User: Which surface of the target, a DUF3310 domain-containing protein, does this nanobody cover?
Target: MADDPINPKHYAGTECAEIGERLTGNSYQVLKYNWRLGKKDAATIELGKSIWYLDREIELAWAGWRPPTALVLPTDAWFYERYRHRDDHVQAVAINLINWNRHGDRDCLHILRAELTKLHHTLEENN
Starting nanobody: QVQLQESGGGLVQPGGSLRLSCAASGTDFRNRQIGWYRQAPGKERELVASIDFKRYTYYAESVEGRFTISRDNVKNTLYLQMNSLKPEDTAMYYCRDFSGYSWGQGTQVTVSS

Predicted structure:
Amino acid sequence: MADDPINPKHYAGTECAEIGERLTGNSYQVLKYNWRLGKKDAATIELGKSIWYLDREIELAWAGWRPPTALVLPTDAWFYERYRHRDDHVQAVAINLINWNRHGDRDCLHILRAELTKLHHTLEENN
Amino acid sequence: QVQLQESGGGLVQPGGSLRLSCAASGTDFRNRQIGWYRQAPGKERELVASIDFKRYTYYAESVEGRFTISRDNVKNTLYLQMNSLKPEDTAMYYCRDFSGYSWGQGTQVTVSS
């Protein structure tokens, strides 16, 4: 049996669930809506939902809550090997969520929130 | 385990420029999200800028437009180009690897006439 963390035994690439199932519930929702950004109209609505879930995670973090330390997160090597050639926004969302879940640092949420705000503004200007 | 060493700090006049460097060793730098923090006397450390392995960047509002973060994955080095420096930019500057809780020892930037 191949080693799961570094062996891409399925050639379809990484599904959202392979990352999302390892994250907190709100983090998974943030990832999911950004993974599924489609047409510009649908993208604006889905990005808004993503921001709502991110703001929930930020509220919990400001109240002192942190992700469980027992989470089994993707390794940096595993993530890099799958995402180094992608030029999409999903990679930037995922790395901040992984790092937030890894060590509970609110700066990762703040970085991500700023990025989603910029994208939301851009999408609204184009429609 | 990442080891980080900052350099390039110094004394400059308001309006001047500096370029900070952070040399990394002990890991594959290419796969990391990394950034610059600063700490002024009597204040908490604050995030200044970050960059991930696809070069997506973040800047604090107070430095956006004046500072530029970049990375050289061949040299395993992170840079912060600081232009139009102001007295309020005076601080100890640290680099950080977001994956592993690693911090450098810092390099002092002093903006004063």

Reply: It covers a mostly helical face, where the target's hydrophobic Tyr80, Ile95 and Ile111 lie among polar residues and the acidic Asp76, Asp88, Asp105 and Asp107. All structures and binding effects here are computed, not measured. Numbering is sequential along each chain, with no antibody scheme. Mutations are always in the binder, and each step is compared with the parent sequence, the best design so far.

User: How does binding shift, if at all, with Phe53Leu and Tyr58Leu?

Reply: Predicted binding shifts sharply downward. In the parent sequence, CDR2's Phe53 rests against target Phe79, Tyr80, Arg84, Gln91 and Ile95, and Tyr58 against target Ile111 and Ala114. The variant has no reliable pose. Leucine may cover too little surface at one or both sites.

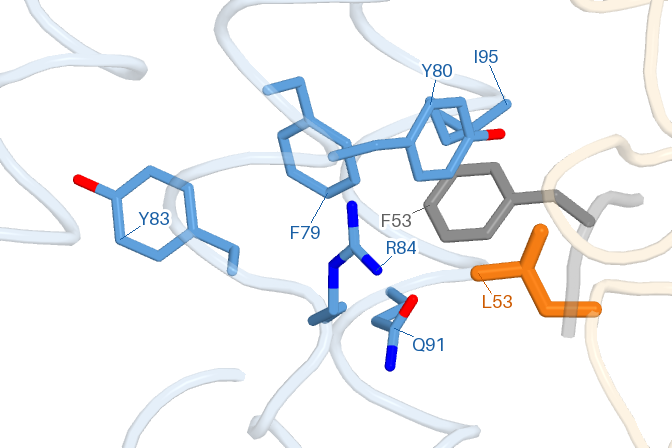
Phe53Leu near target Phe79, Tyr80 and Ile95, with the old side chain gray, the new one orange and target residues blue. In every panel, a dashed line is a polar contact in that particular model; some don't hold up in repeat predictions, and the text doesn't count them.

User: Characterise the outcome of Asp52Thr with Tyr58Ala.

Reply: Impaired binding is predicted. Binder position 52 trades a hydrogen bond to target Gln91 and contact with Ile95 for packing on Ala92. Ala58 only grazes target Ile111 and Glu115, so losing the ring plausibly leaves a hydrophobic patch uncovered.

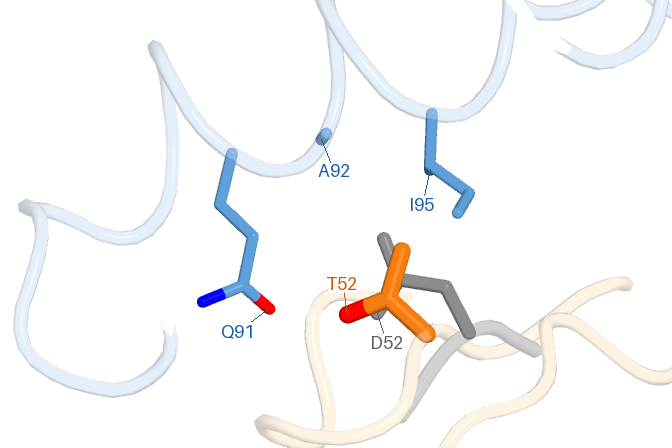
Asp52Thr beside target Gln91, Ala92 and Ile95.

User: How do Gln33Leu, Phe53Pro, Arg55Val and Tyr56Thr affect the bound state?

Reply: It is strongly destabilised in the model, with no dependable pose. CDR1's Gln33 normally hydrogen-bonds to target Asn96 and Asn99, which leucine's side chain cannot do. The rings at binder positions 53 and 56 also go, while Arg55 has no steady contact to lose. The blame cannot be divided.

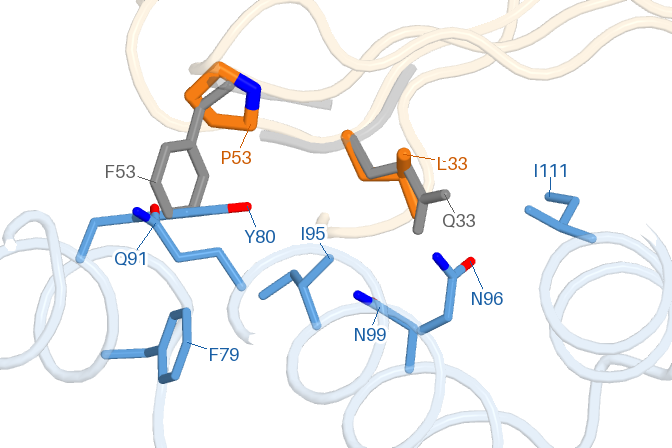
Phe53Pro and Gln33Leu with target Tyr80, Ile95, Asn96 and Asn99.

User: Predict which way Gln33Val, Asp52Leu and Phe53Ile move affinity.

Reply: Downward; affinity likely drops a long way. Val33 merely brushes the target asparagines, Leu52 packs on target Ala92 and Ile95 without bonding to Gln91, and Ile53 keeps only target Gln91 and Ile95. The added hydrophobic groups apparently fail to repay the lost hydrogen bonds and packing.

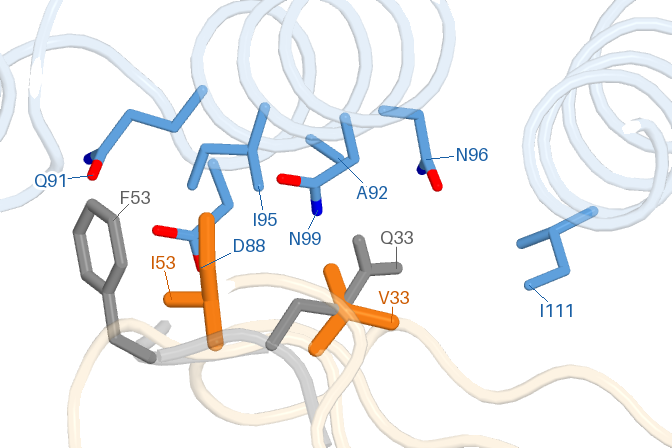
Phe53Ile and Gln33Val with target Gln91, Ile95, Asn96 and Asn99.

User: True or false: Arg30Ile with Asn31Val would outperform the parent sequence.

Reply: False, the two are predicted to roughly tie. Both CDR1 positions still lie against target Tyr80, and position 31 still meets target Asp76. These contacts seem not to need polar side chains. The parent sequence stays.

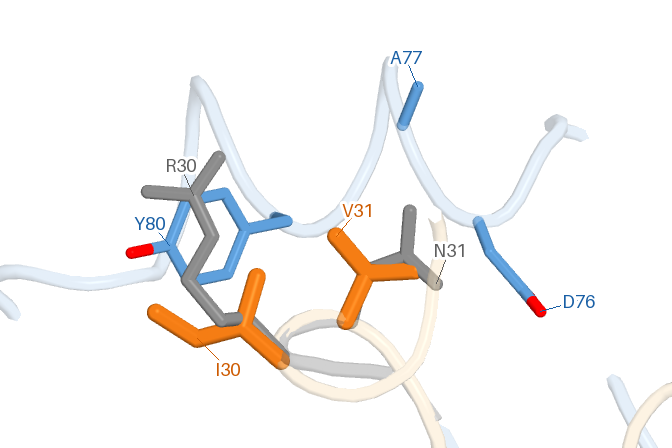
Asn31Val and Arg30Ile beside target Asp76, Ala77 and Tyr80.

User: Can a variant with Asn31Ser, Arg32His, Ser99Asn and Tyr101Phe out-bind the parent sequence?

Reply: No, it falls short in the prediction. The pose shifts, and binder positions 31 and 32 lose their hold, including Arg32's salt bridge to target Asp76. In CDR3, Ser99's hydrogen bonds to target Asp76 and Arg102 give way to glancing contacts, though Phe101 still meets target His103. Binder Asp52 also ends up near the like-charged target Glu115.

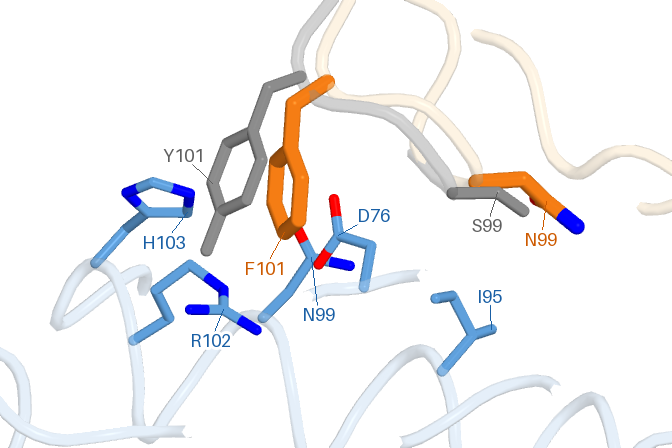
Ser99Asn and Tyr101Phe near target Asp76, Arg102 and His103, with the old binder laid onto the new pose.

User: How does binding shift with Arg30Ile, Ser99Ala and Tyr101Asn?

Reply: It shifts downward in the model. Ile30 slips off target Tyr80 this time, while Asn101 stays against target His103. Ala99 makes a backbone hydrogen bond to that histidine but lacks the hydroxyl that serves target Asp76 and Arg102, which may be part of the cost.

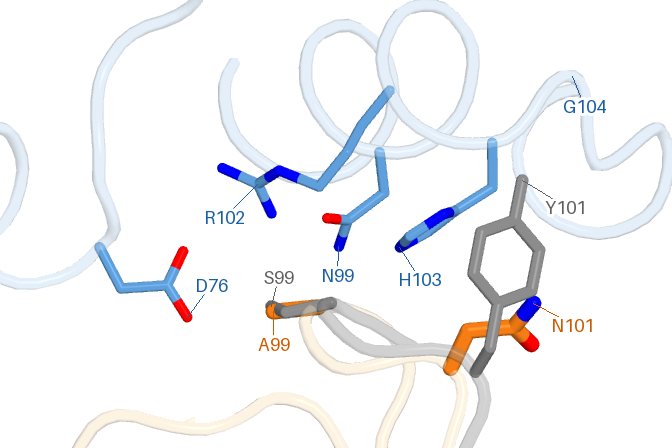
Ser99Ala and Tyr101Asn with target Asp76, Arg102 and His103.

User: Characterise the outcome of Tyr56Ile with Tyr101Lys.

Reply: Improved binding is predicted, and this becomes the parent sequence. Ile56 gives up tyrosine's hydrogen bond to the backbone of target Asp88, instead packing against that residue as well as Ala92. Nearby, binder Lys54 switches its salt bridge from target Asp87 to Asp88. Lys101 keeps the contact with target His103. A compact side chain at 56 may fit better, but either mutation could supply the gain.

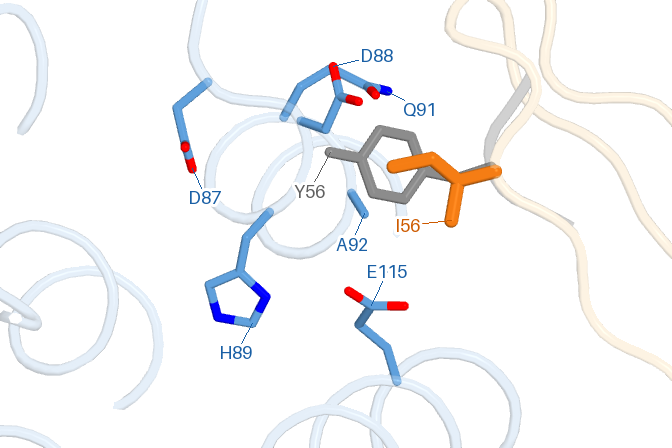
Tyr56Ile beside target Asp87, Asp88 and Ala92.

User: What do Arg30Tyr, Gln33Leu and Phe98Ile do to the bound state?

Reply: It is predicted to be greatly destabilised, and no trustworthy pose emerges. Gln33's hydrogen bonding is again removed, along with the CDR3 ring that rests on target Cys108 and Ile111. The recurrence makes binder position 33 a suspect, without clearing the other two.

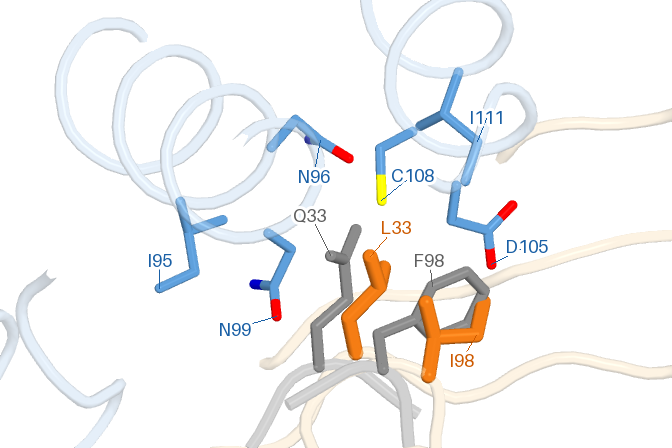
Phe98Ile and Gln33Leu with target Asn96, Asn99, Cys108 and Ile111.

User: Which way do Asn31Ile and Arg32His move affinity?

Reply: Neither way; affinity is likely about unchanged, so the parent sequence stays. Ile31 covers target Asp76 and Tyr80 as asparagine does. His32 replaces the salt bridge to target Asp76 with a hydrogen bond, suggesting that a full positive charge is dispensable there.

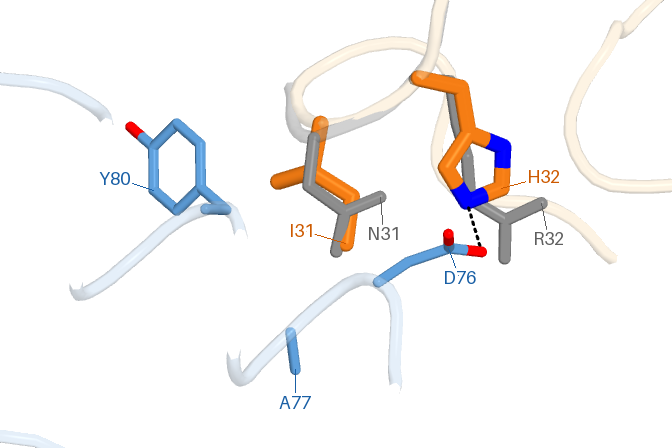
Asn31Ile and Arg32His beside target Asp76, Ala77 and Tyr80.

User: True or false: Arg30Tyr, Asn31Tyr, Arg96Glu and Ser99Arg together would outperform the parent sequence.

Reply: False, they are predicted to underperform badly, with no credible pose. CDR3's Arg96 normally forms a salt bridge with target Asp105, so glutamate would set acid against acid. The other three mutations add bulk around target Asp76 and Tyr80, where crowding is also possible.

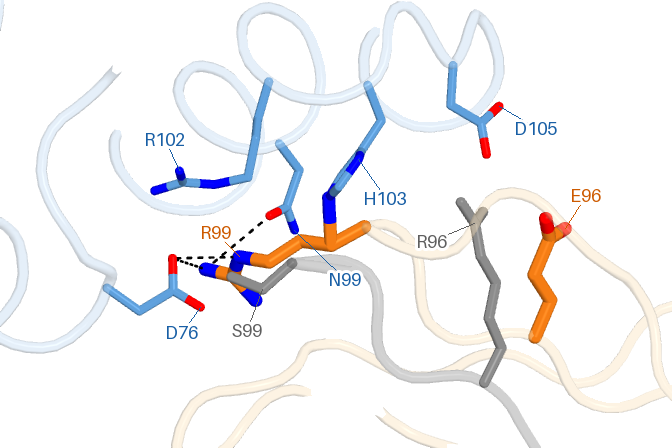
Ser99Arg and Arg96Glu with target Asp76, Arg102 and Asp105.

User: Can Arg30Trp with Asn31Arg out-bind the parent sequence?

Reply: No, predicted binding falls far short. Neither new residue holds a steady contact, so their packing on target Tyr80 and Asp76 disappears. Binder Asp52 also loses its hydrogen bond to target Gln91. This edge of CDR1 may not accommodate two such large replacements.

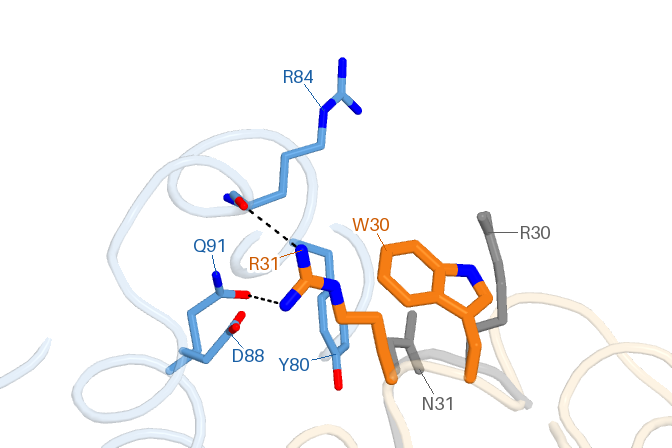
Asn31Arg and Arg30Trp with target Tyr80, Arg84 and Gln91, the old binder laid onto the new pose.

User: How does binding shift with Asp52Thr, Ile56Val, Ser99Asn and Gly100Ala?

Reply: Predicted binding shifts upward, and all four carry forward. Thr52 keeps the hydrogen bond to target Gln91 and the Ile95 contact, adding Ala92. Val56 preserves isoleucine's contacts, and Ala100, like glycine, only skims target His103. Binder Asn99 retains the bonds to target Asp76 and His103, and its amide gains one to the target's own Asn99. Asp52Thr and Ser99Asn each appear in an earlier losing set, so their companions evidently matter.

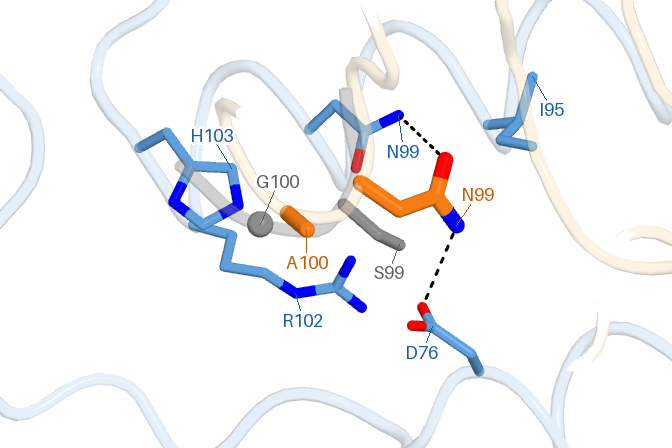
Ser99Asn and Gly100Ala with target Asp76, Asn99 and His103.

User: Characterise the outcome of Arg32Leu, Ser50Asp, Phe53Tyr and Arg96Tyr.

Reply: Severely impaired binding is predicted. Leu32 and Tyr96 give up salt bridges to target Asp76 and Asp105, although Tyr96 keeps a hydrogen bond. Asp50 puts a charge against the hydrophobic target Ile111, which is probably costly. Tyr53 hydrogen-bonds to target Gln91, but binder Thr52 loses its own bond to that residue.

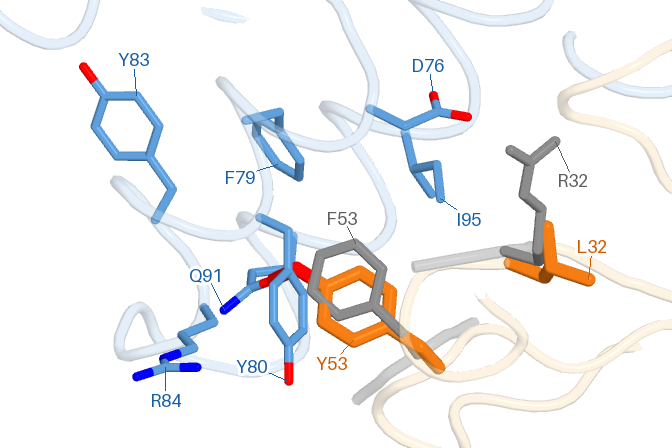
Phe53Tyr and Arg32Leu with target Asp76, Tyr80 and Gln91.

User: How is the bound state affected by Gln33His, Ser50Trp, Lys54Leu and Val56Tyr?

Reply: The model finds it heavily destabilised and settles on no firm pose. In the parent sequence, Lys54 pairs with target Asp88 and hydrogen-bonds to the backbone of target Arg84 and Arg86, all beyond leucine's chemistry. Gln33's amide goes too, and binder positions 50 and 56 become much bulkier. Any of these could contribute.

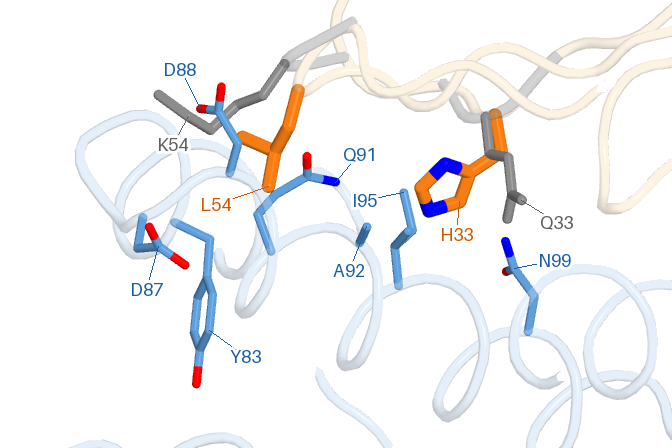
Lys54Leu and Gln33His with target Asp88, Gln91 and Asn99, the variant laid onto the earlier design's pose.

User: Predict the direction of affinity with Phe53Met, Tyr58Leu, Asn99Leu and Lys101Leu.

Reply: Downward; affinity likely drops steeply, and the pose is uncertain. Leucine cannot reproduce binder Asn99's side-chain hydrogen bonds, or the one Tyr58 now makes to target His110. Phe53's broad packing and Lys101's contact with target His103 are also at stake, so no single cause stands out.

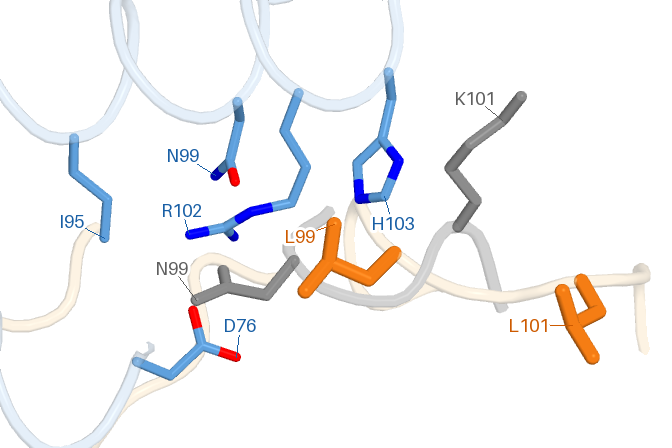
Asn99Leu and Lys101Leu with target Asp76, Asn99 and His103, the variant laid onto the earlier design's pose.

User: True or false: Asn31Ile, Arg32His and Phe53Pro together would outperform the parent sequence.

Reply: True, they are predicted to outperform it, giving a new parent sequence. Ile31 adds target Ala77 to Asp76 and Tyr80, and binder Asn99 gains target Ile95. Yet His32 loses the salt bridge to target Asp76, Pro53 keeps only Ile95 of phenylalanine's many partners, and binder Gln33 and Thr52 each lose a hydrogen bond. The contacts do not explain the gain. Proline might stiffen CDR2, but the two CDR1 mutations tie only on an earlier parent sequence, so its share is not isolated.

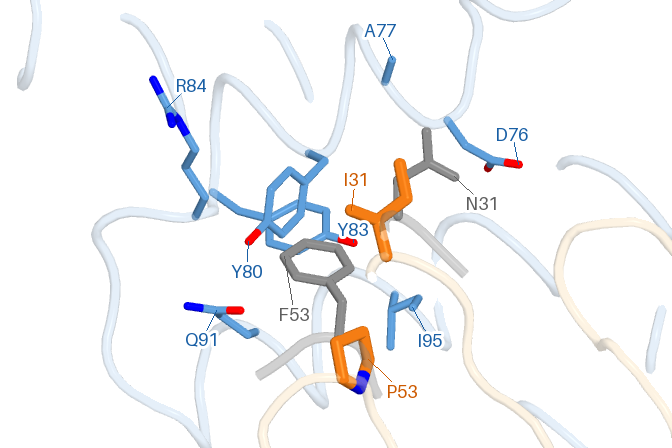
Asn31Ile and Phe53Pro with target Ala77, Tyr80 and Ile95.

User: Can Arg96Lys, Phe98Ile and Asn99Ser out-bind the parent sequence?

Reply: No, they roughly tie in the prediction and are not kept. Lys96 preserves the salt bridge to target Asp105. Ile98 leaves target Cys108 and Ile111 for target Asn99. Ser99 lets go of target Asp76, but binder His32 now hydrogen-bonds to it, perhaps compensating.

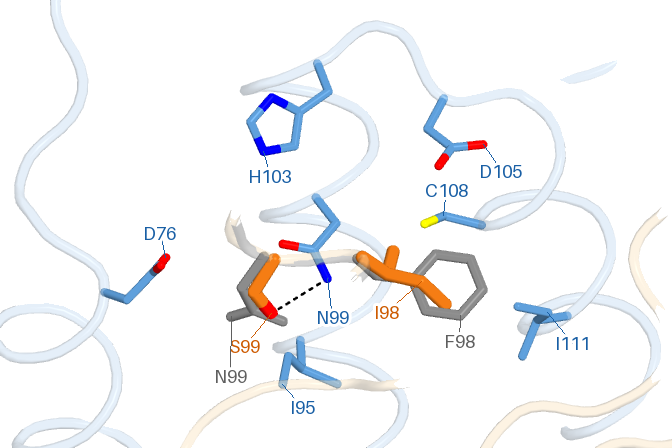
Asn99Ser and Phe98Ile with target Asp76, Asn99, Cys108 and Ile111.

User: How does binding shift with Arg96Lys, Phe98Leu and Asn99Lys?

Reply: It is predicted to shift downward. Lys96 again pairs with target Asp105, so the difference from the previous step lies at binder positions 98 and 99. Leu98 makes only faint contacts in place of the ring's packing. Lys99 gains a salt bridge to target Asp76 but approaches the positive target Arg102, and repulsion may offset the benefit.

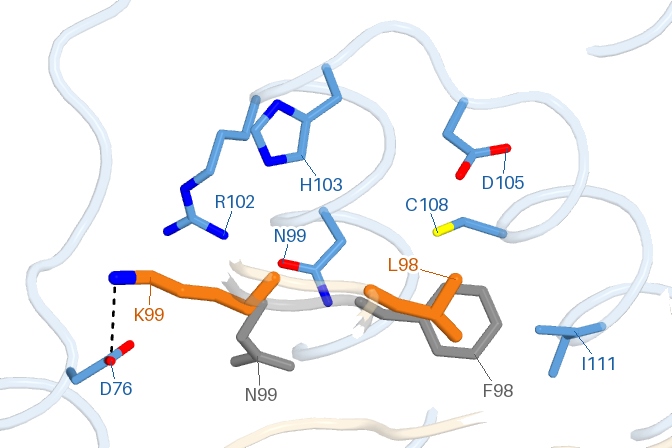
Asn99Lys and Phe98Leu with target Asp76, Arg102 and Ile111.

User: Which design comes out best, and what does this target want from a binder?

Reply: The best carries Asn31Ile, Arg32His, Asp52Thr, Phe53Pro, Tyr56Val, Ser99Asn, Gly100Ala and Tyr101Lys. It is predicted to bind far better than the start, with a confidently modelled interface.
Final nanobody: QVQLQESGGGLVQPGGSLRLSCAASGTDFRIHQIGWYRQAPGKERELVASITPKRVTYYAESVEGRFTISRDNVKNTLYLQMNSLKPEDTAMYYCRDFNAKSWGQGTQVTVSS

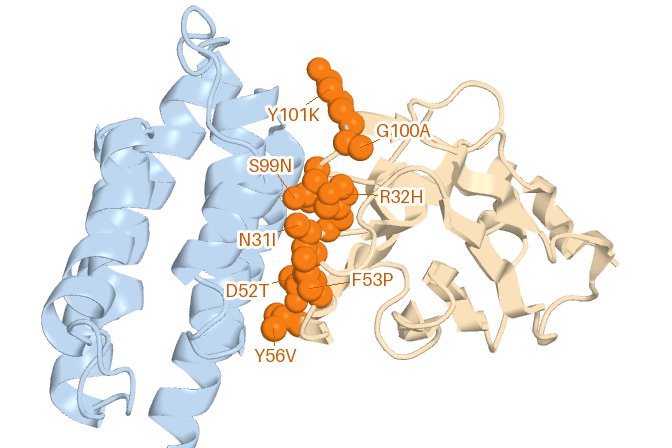
The whole final complex, with the target pale blue, the binder pale orange and side chains that differ from the start as orange spheres.

The predictions favor a mixed polar and hydrophobic surface, though grouped mutations make each preference an inference. At the centre, they favor binder Gln33 facing target Ile95 and Asn96, and a small hydrogen-bonding residue, asparagine or serine, at binder position 99. Positive side chains at binder positions 54 and 96 suit target Asp88 and Asp105.

Around target Ile111, the favored design keeps Tyr58 and framework Leu47, with framework Tyr37 bonding to target Asp107. Phe98 packs there too, although isoleucine is tolerated in one combination. Compact branched residues suit binder position 31, against target Tyr80, and positions 52 and 56, against target Ala92. Position 53 need not be aromatic, since proline serves in the final setting.

The predictions disfavor sets that replace binder Gln33 or Tyr58, put large residues at both 30 and 31, place an acid opposite target Asp105 or Ile111, or bring a long positive side chain close to target Arg102.